The target is a carrier domain-containing protein from Actinomycetes.

Target sequence: MTHPDPAPRPELVALVRQAWAEVLDTDEDAVPLETGFFEAGGNSMLLVLLGDVLGDTAGTPLDPVELFQHSTVRAQAGLLAEVEQGAQPHA

Starting nanobody, numbered sequentially along the chain: QVQLVESGGGLVQAGGSLRLSCAASGFTNSNYDGYWYRQAPGKEREWVAAIIFMFGLAEYADSVKGRFTISRDNAKNTVYLQMNSLKPEDTAVYYCYVQGEGDYWGQGTQVTVSA

The two are predicted to dock like this:
């Protein structure tokens, strides 16, 4: 497979990356896209805060368990895409 | 005051197993996240695994997935790292880190894996 994954929209990746930067108190450019939140310096309290920040963006509360299970910026952007549109199929 | 006591390190042949323990005392409750880090000679300290107090869920570095298991026993306030299929590149000082009402580090336990 030369295509690494179905890429989430770049604007959603950017939104999640901005939320991580805010929560981890670092520059957005320093936020890795494929490193897990806890590996990148996160913890349970910061995960709850991340959920609040992303939930405000998505217009609905996000489940911290879902954020934990989709632990990278890219994975969480995929989660936001699902929440934003509900599994909209492409024919 | 919070104290962490690590144990279970030692010398083991490649392919063998070790179980590290990190007994935490002084916490008022079990609402803390547990982590294992390691540092090999001449390298930066690297994250190995985390276990989350609220969910009991675990996350692992790619280099140890499928071989290491982090777990916890809330009655004993102890975090464990079961290390199976050990390789020489797993040789390092292993540090317990606990985050809750503050952040605390253990002093480390040496794990040495011989070829």
């Amino acid at each position: 497979m030369t295509h690494p994954d179905p890429a989430p929209r770049p604007e959603l990746v950017a939104l999640v990356r901005q939320a991580w930067a805010e929560v981890l108190d670092t520059d957005e450019d320093a936020v890795p896209l494929e490193t897990g939140f806890f590996e990148a310096g996160g913890n349970s309290m910061l995960l709850v805060l991340l959920g609040d920040v992303l939930g405000d963006t998505a217009g609905t509360p996000l489940d911290p368990v879902e954020l934990f299970q989709h632990s990278t910026v890219r994975a969480q952007a995929g989660l936001l895409a699902e929440v934003e549109q509900g599994a909209q199929p492409h024919a | 005051q919070v104290q962490l006591v690590e144990s279970g390190g030692g010398l083991v042949q490649a392919g063998g197993s070790l179980r590290l323990s990190c007994a935490a005392s002084g916490f008022t409750n079990s609402n803390y996240d547990g982590y294992w880090y390691r540092q090999a000679p001449g390298k930066e300290r690297e994250w190995v695994a985390a276990i989350i107090f609220m969910f009991g869920l675990a996350e692992y570095a790619d280099s140890v997935k499928g071989r290491f298991t982090i777990s916890r026993d809330n009655a004993k306030n102890t975090v464990y790292l079961q290390m199976n299929s050990l390789k020489p590149e797993d040789t390092a000082v292993y540090y317990c880190y606990v985050q809750g009402e503050g952040d605390y580090w253990g002093q480390g336990t040496q794990v040495t894996v011989s070829a």

None of these binders has been made or tested, and every structure and binding effect here is a prediction.

Q: What does E59Q, in the binder's CDR2, do?

A: It is predicted to leave binding about the same. The starting design has no reliable pose, whereas Q59 rests on the target's F68 and hydrogen-bonds to its backbone. Those contacts bring no clear gain, so the start remains the current lead.

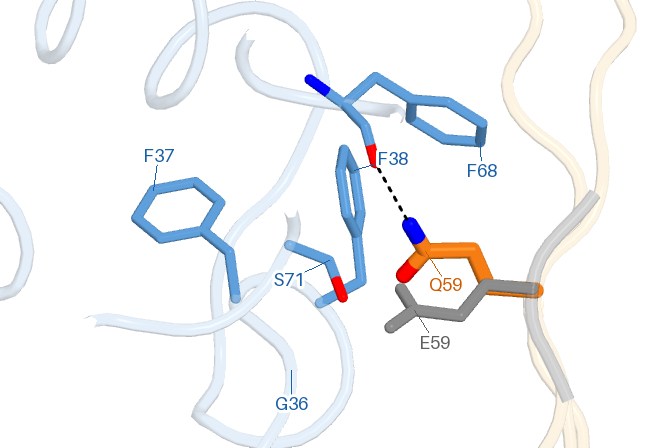
E59Q near target F37, F38, F68 and S71, with the old side chain gray, the new one orange and target residues blue. These views use one predicted model apiece and draw its polar contacts as dashes; only those that persist from model to model count as bonds in the text.

Q: How about two tyrosines in CDR2, F55Y and E59Y?

A: The pair is expected to hurt. One mutation adds a hydroxyl and the other trades a charge for a ring, but without a dependable pose neither can be singled out.

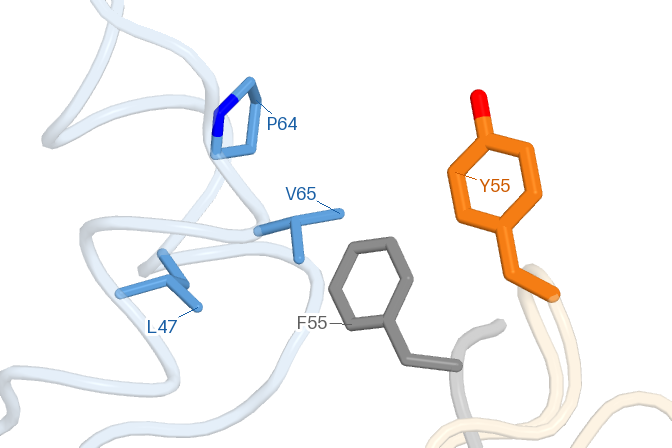
F55Y with target L47, P64 and V65.

Q: What if F53N and E59M in CDR2 join Q99T in CDR3?

A: This candidate is predicted to bind more weakly. It gives up an aromatic ring and a negative charge and shortens residue 99. Its placement is uncertain, so contacts offer no explanation.

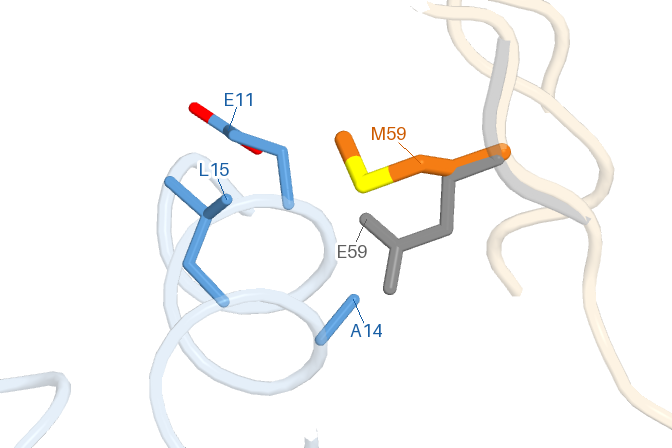
E59M near target E11, A14 and L15, with the old binder overlaid on the new pose.

Q: How do F55L and A58N fare together?

A: They are computed to be unfavorable. With a smaller hydrophobe at 55 and a polar amide at 58, the binder still finds no convincing position on the target.

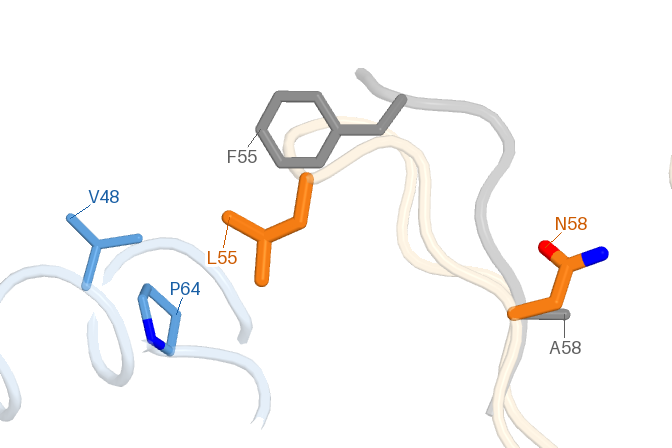
F55L and A58N near target V48 and P64, with the old binder overlaid on the new pose.

Q: What does a positive charge in CDR2, L57R, do?

A: It is expected to hurt. The target is acidic overall, but that alone does not make arginine useful, and no trustworthy pose emerges to show why.

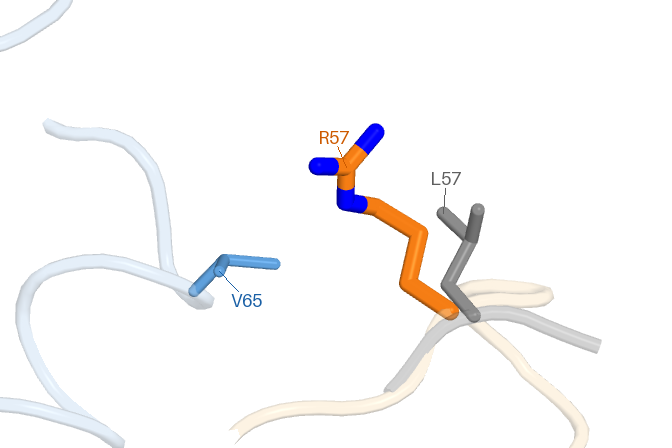
L57R with target V65, the old binder overlaid on the new pose.

Q: And two small hydroxyl side chains, L57S and A58T?

A: Weaker binding is predicted. These neighboring mutations make CDR2 more polar, but the docking stays unresolved and their effects cannot be separated.

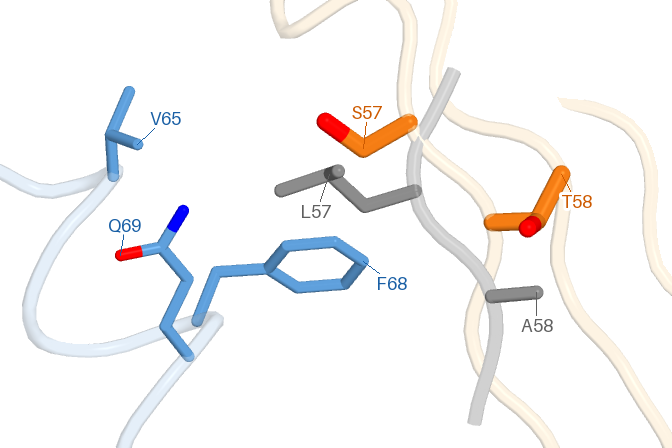
L57S and A58T with target V65, F68 and Q69.

Q: What happens with A58V alone?

A: It is computed to be unfavorable. Valine adds branched bulk close to the CDR2 backbone, though there is no reliable interface in which to judge its fit.

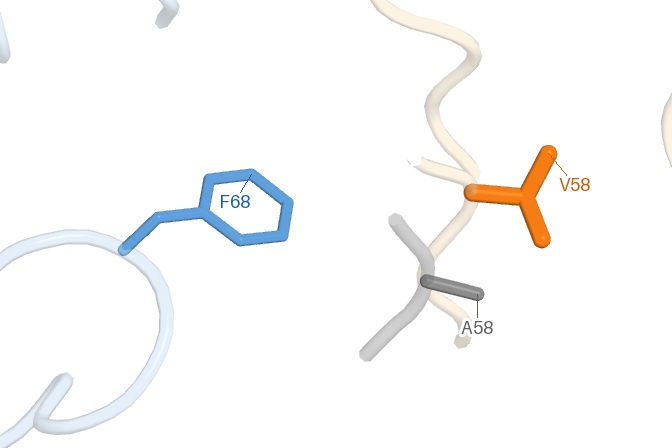
A58V with target F68.

Q: What about A58M?

A: This is also expected to hurt, again with no settled pose. Long, flexible methionine fails to improve on alanine just as valine did, so a small residue may suit this position.

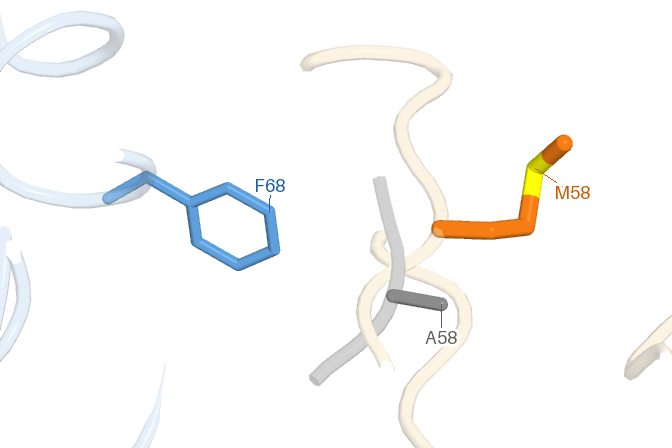
A58M with target F68.

Q: What does N31D do in CDR1?

A: It is computed to be roughly neutral. The new aspartate makes no lasting contact with the target, and the starting design is still the current lead.

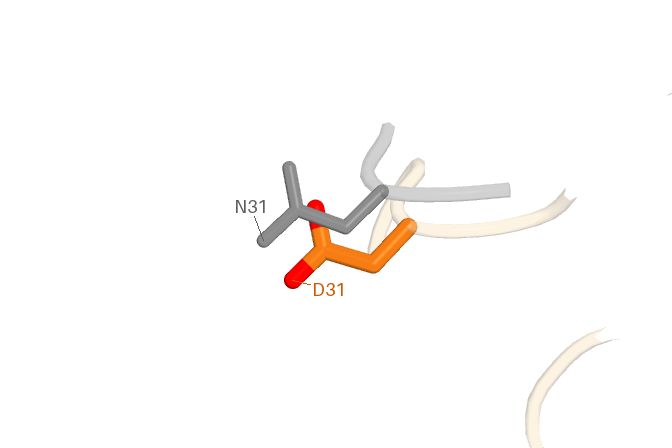
N31D, with no target residue close enough to draw.

Q: What comes of combining M54I, L57D and E59Q in CDR2?

A: The candidate is predicted to bind more tightly and becomes the current lead. A defined pose appears, with the binder's I54 against target S44 and its D57 against target F68. Q59 touches target F38 and F68 and hydrogen-bonds to the F68 backbone. Since E59Q alone changed little, the gain probably needs at least one of the other mutations.

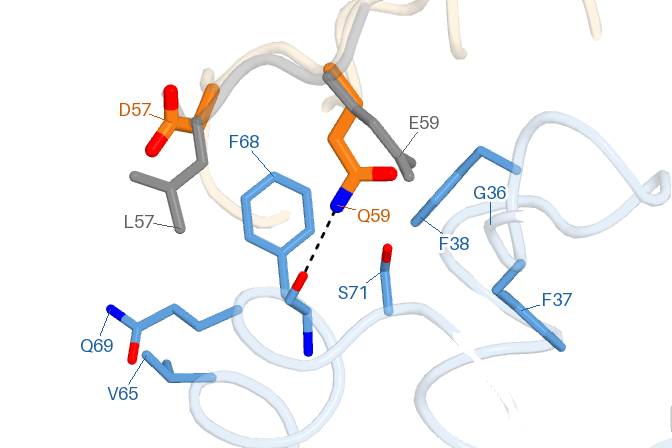
E59Q and L57D with target residues including F38, V65, F68 and Q69.

Q: What is the effect of F53L on this new lead?

A: It is expected to hurt badly. The binder's F53 lies against target S44, and with leucine there the pose is no longer reliable. Both side chains are hydrophobic, which suggests that the ring's size or flat shape matters, perhaps for holding CDR2 in place.

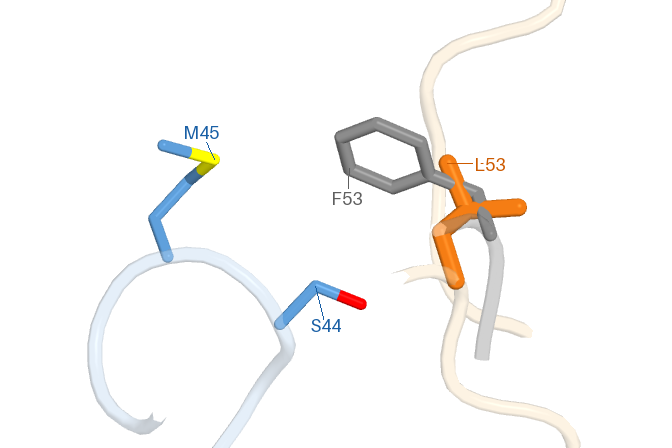
F53L with target S44 and M45, the variant overlaid on the earlier design's pose.

Q: How does N31D do alongside A50V in CDR2?

A: The pair is computed to be strongly favorable, and both mutations enter the current lead. The binder's A50 only grazes target F38, whereas valine's extra methyl groups reach the ring and pack against it. Residue 31 has no stable target contact before or after. That points to V50 as the likelier cause, although it is never tried alone.

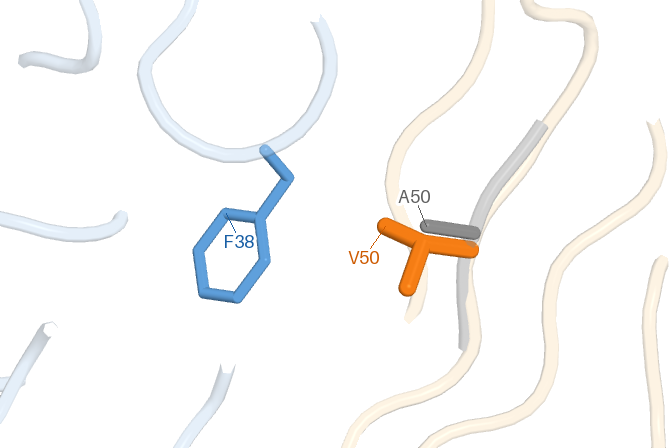
A50V with target F38.

Q: What does F55I do at the tip of CDR2?

A: It is expected to help, and is carried forward. Isoleucine covers the same hydrophobic target patch as phenylalanine: L47, P64, V65 and F68. The new contacts appear elsewhere, as the binder's I52 meets target S44, I54 forms a backbone hydrogen bond to S44, and Q59 packs against target F38. A more compact side chain may let the whole loop sit closer.

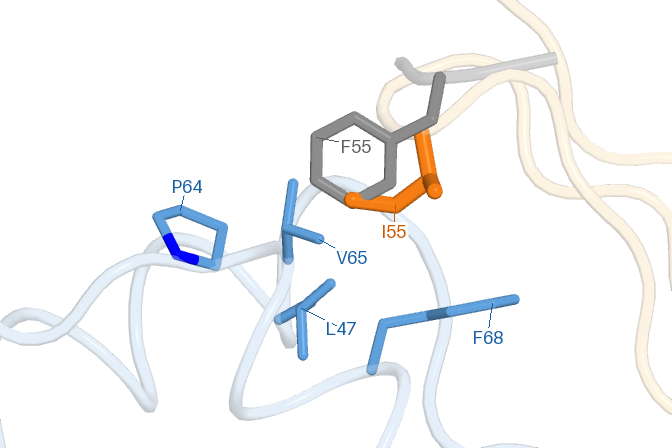
F55I with target L47, P64, V65 and F68.

Q: What about S30N in CDR1?

A: Little change in binding is predicted. Neither serine nor asparagine engages the target consistently, so the current lead keeps S30.

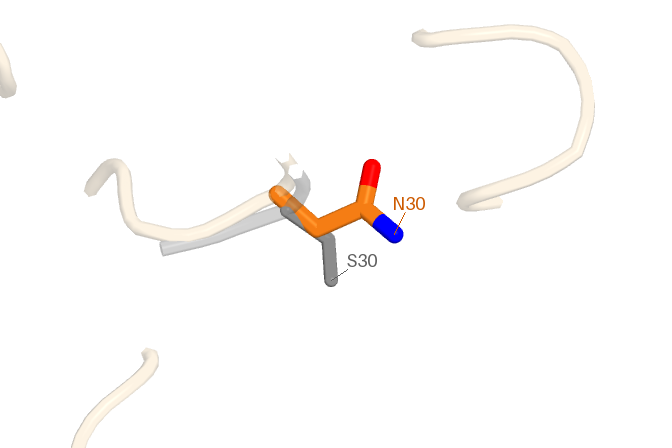
S30N, with no target residue close enough to draw.

Q: What if Q59E restores the original glutamate?

A: The reversal is computed to be unfavorable. Glutamate still touches target F68 but loses the hydrogen bond to its backbone and the packing on F38. Glutamine's amide can donate a hydrogen bond to a backbone carbonyl, while a charged carboxylate cannot.

The binder's I54 gains contact with target L47, but I52 comes away from target S44 and F53 loses its backbone hydrogen bond there. The same swap mattered little in the starting design, so glutamine seems to pay off only once the rest of the loop fits.

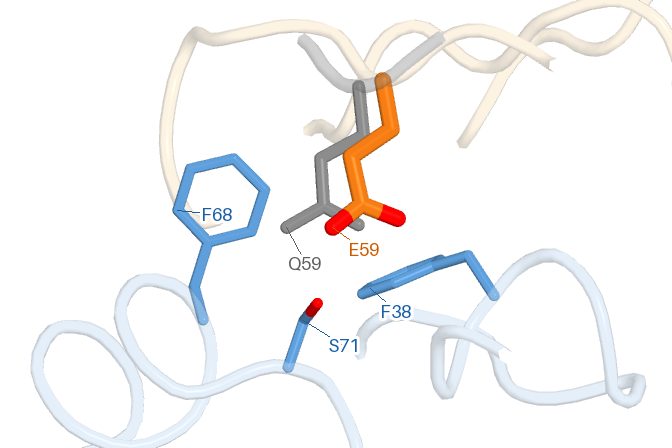
Q59E with target F38, F68 and S71.

Q: How do F53T, I55V and Q99Y work together?

A: The candidate is predicted to bind far more weakly. T53 only brushes target S44, where F53 both packed and made a backbone hydrogen bond. The shorter V55 keeps target F68 but loses L47, P64 and V65. Y99 lies against target N43 and M45 without glutamine's hydrogen bond to N43. The binder's I54 picks up target P64, but each mutated site gives something up, and the blame cannot be assigned to one.

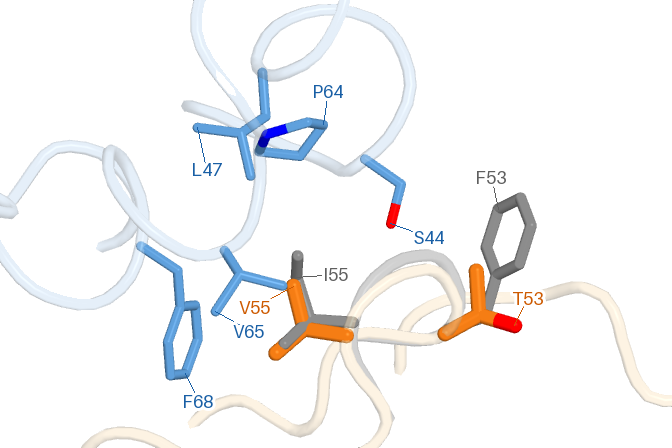
I55V and F53T with target S44, L47, P64, V65 and F68.

Q: And Y35L, D57I and Q99Y, one in each CDR?

A: They are expected to hurt severely, and the pose becomes unreliable. In the current lead, Y35 hydrogen-bonds to the backbone of target G42, D57 rests on target F68, and Q99 hydrogen-bonds to target N43. Leucine has no side-chain group for such bonding, and Q99Y already lost its bond in the previous candidate. Losing polar anchors on this target loop is a plausible cause, though D57I may contribute.

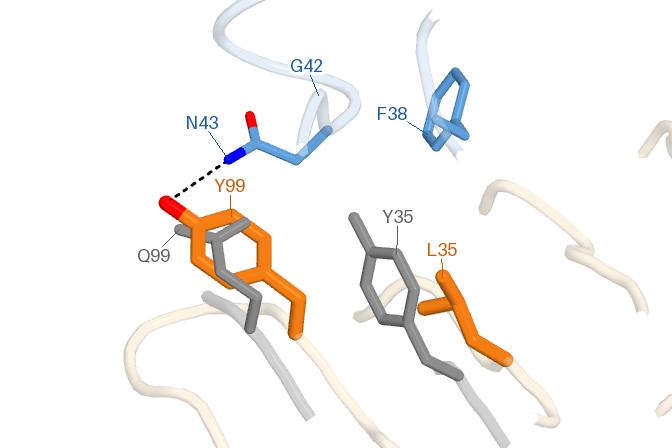
Q99Y and Y35L with target F38, G42 and N43.

Q: What happens when D57G removes that CDR2 side chain?

A: Binding is predicted to stay about level, and the current lead stands. Glycine makes only a glancing contact with target F68, where aspartate packed. The binder's I54 gains target V48, while I52 loses target S44 and I55 loses target L47 and P64. These shifts leave little net effect, suggesting that the aspartate itself is dispensable.

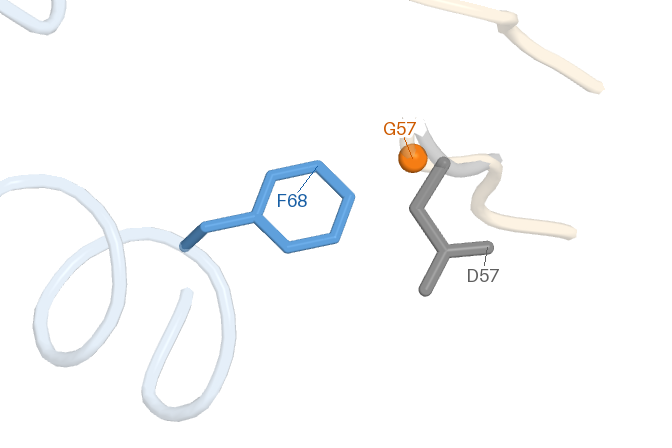
D57G with target F68.

The best design overall carries N31D, A50V, M54I, F55I, L57D and E59Q. It has a confidently modelled interface and is predicted to bind far more tightly than the start.

Final sequence: QVQLVESGGGLVQAGGSLRLSCAASGFTNSDYDGYWYRQAPGKEREWVAVIIFIIGDAQYADSVKGRFTISRDNAKNTVYLQMNSLKPEDTAVYYCYVQGEGDYWGQGTQVTVSA

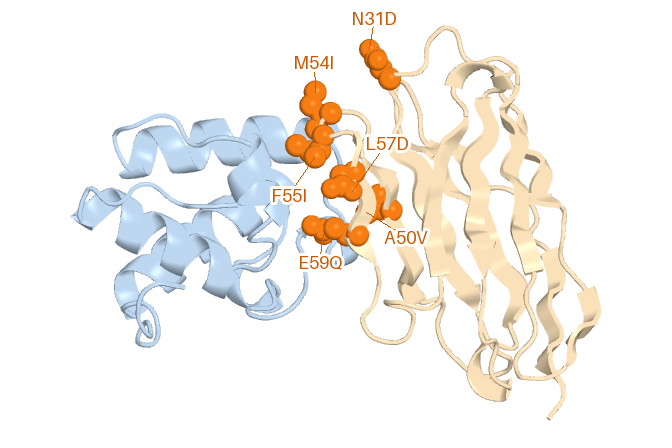
The final complex, with the target pale blue, the binder pale orange and side chains that differ from the start as orange spheres.

So what does this target want? The predictions favor a CDR2 that lays branched hydrophobic side chains over its nonpolar surface: V50 on target F38, I52 on target F38, S44 and F68, and I55 across target L47, P64, V65 and F68. They also favor keeping the ring at binder position 53, where F53 and its neighbor I54 pack against target S44 and hydrogen-bond to it through their backbones.

Polar groups complete the modelled fit. The binder's D33 hydrogen-bonds to target S44, Y35 to the target G42 backbone, Q99 to target N43, and Q59 to the target F68 backbone. Framework W47 adds packing against target E39.

Binder positions 30 and 31 appear tolerant, and 57 accepts aspartate or glycine. The predictions argue against leucine at 53, glutamate at 59 once the loop is seated, and combinations that shorten I55 or remove the hydrogen bonds at 35 and 99. Larger residues at 58 and arginine at 57 also look unfavorable, though that evidence comes only from designs with no reliable pose.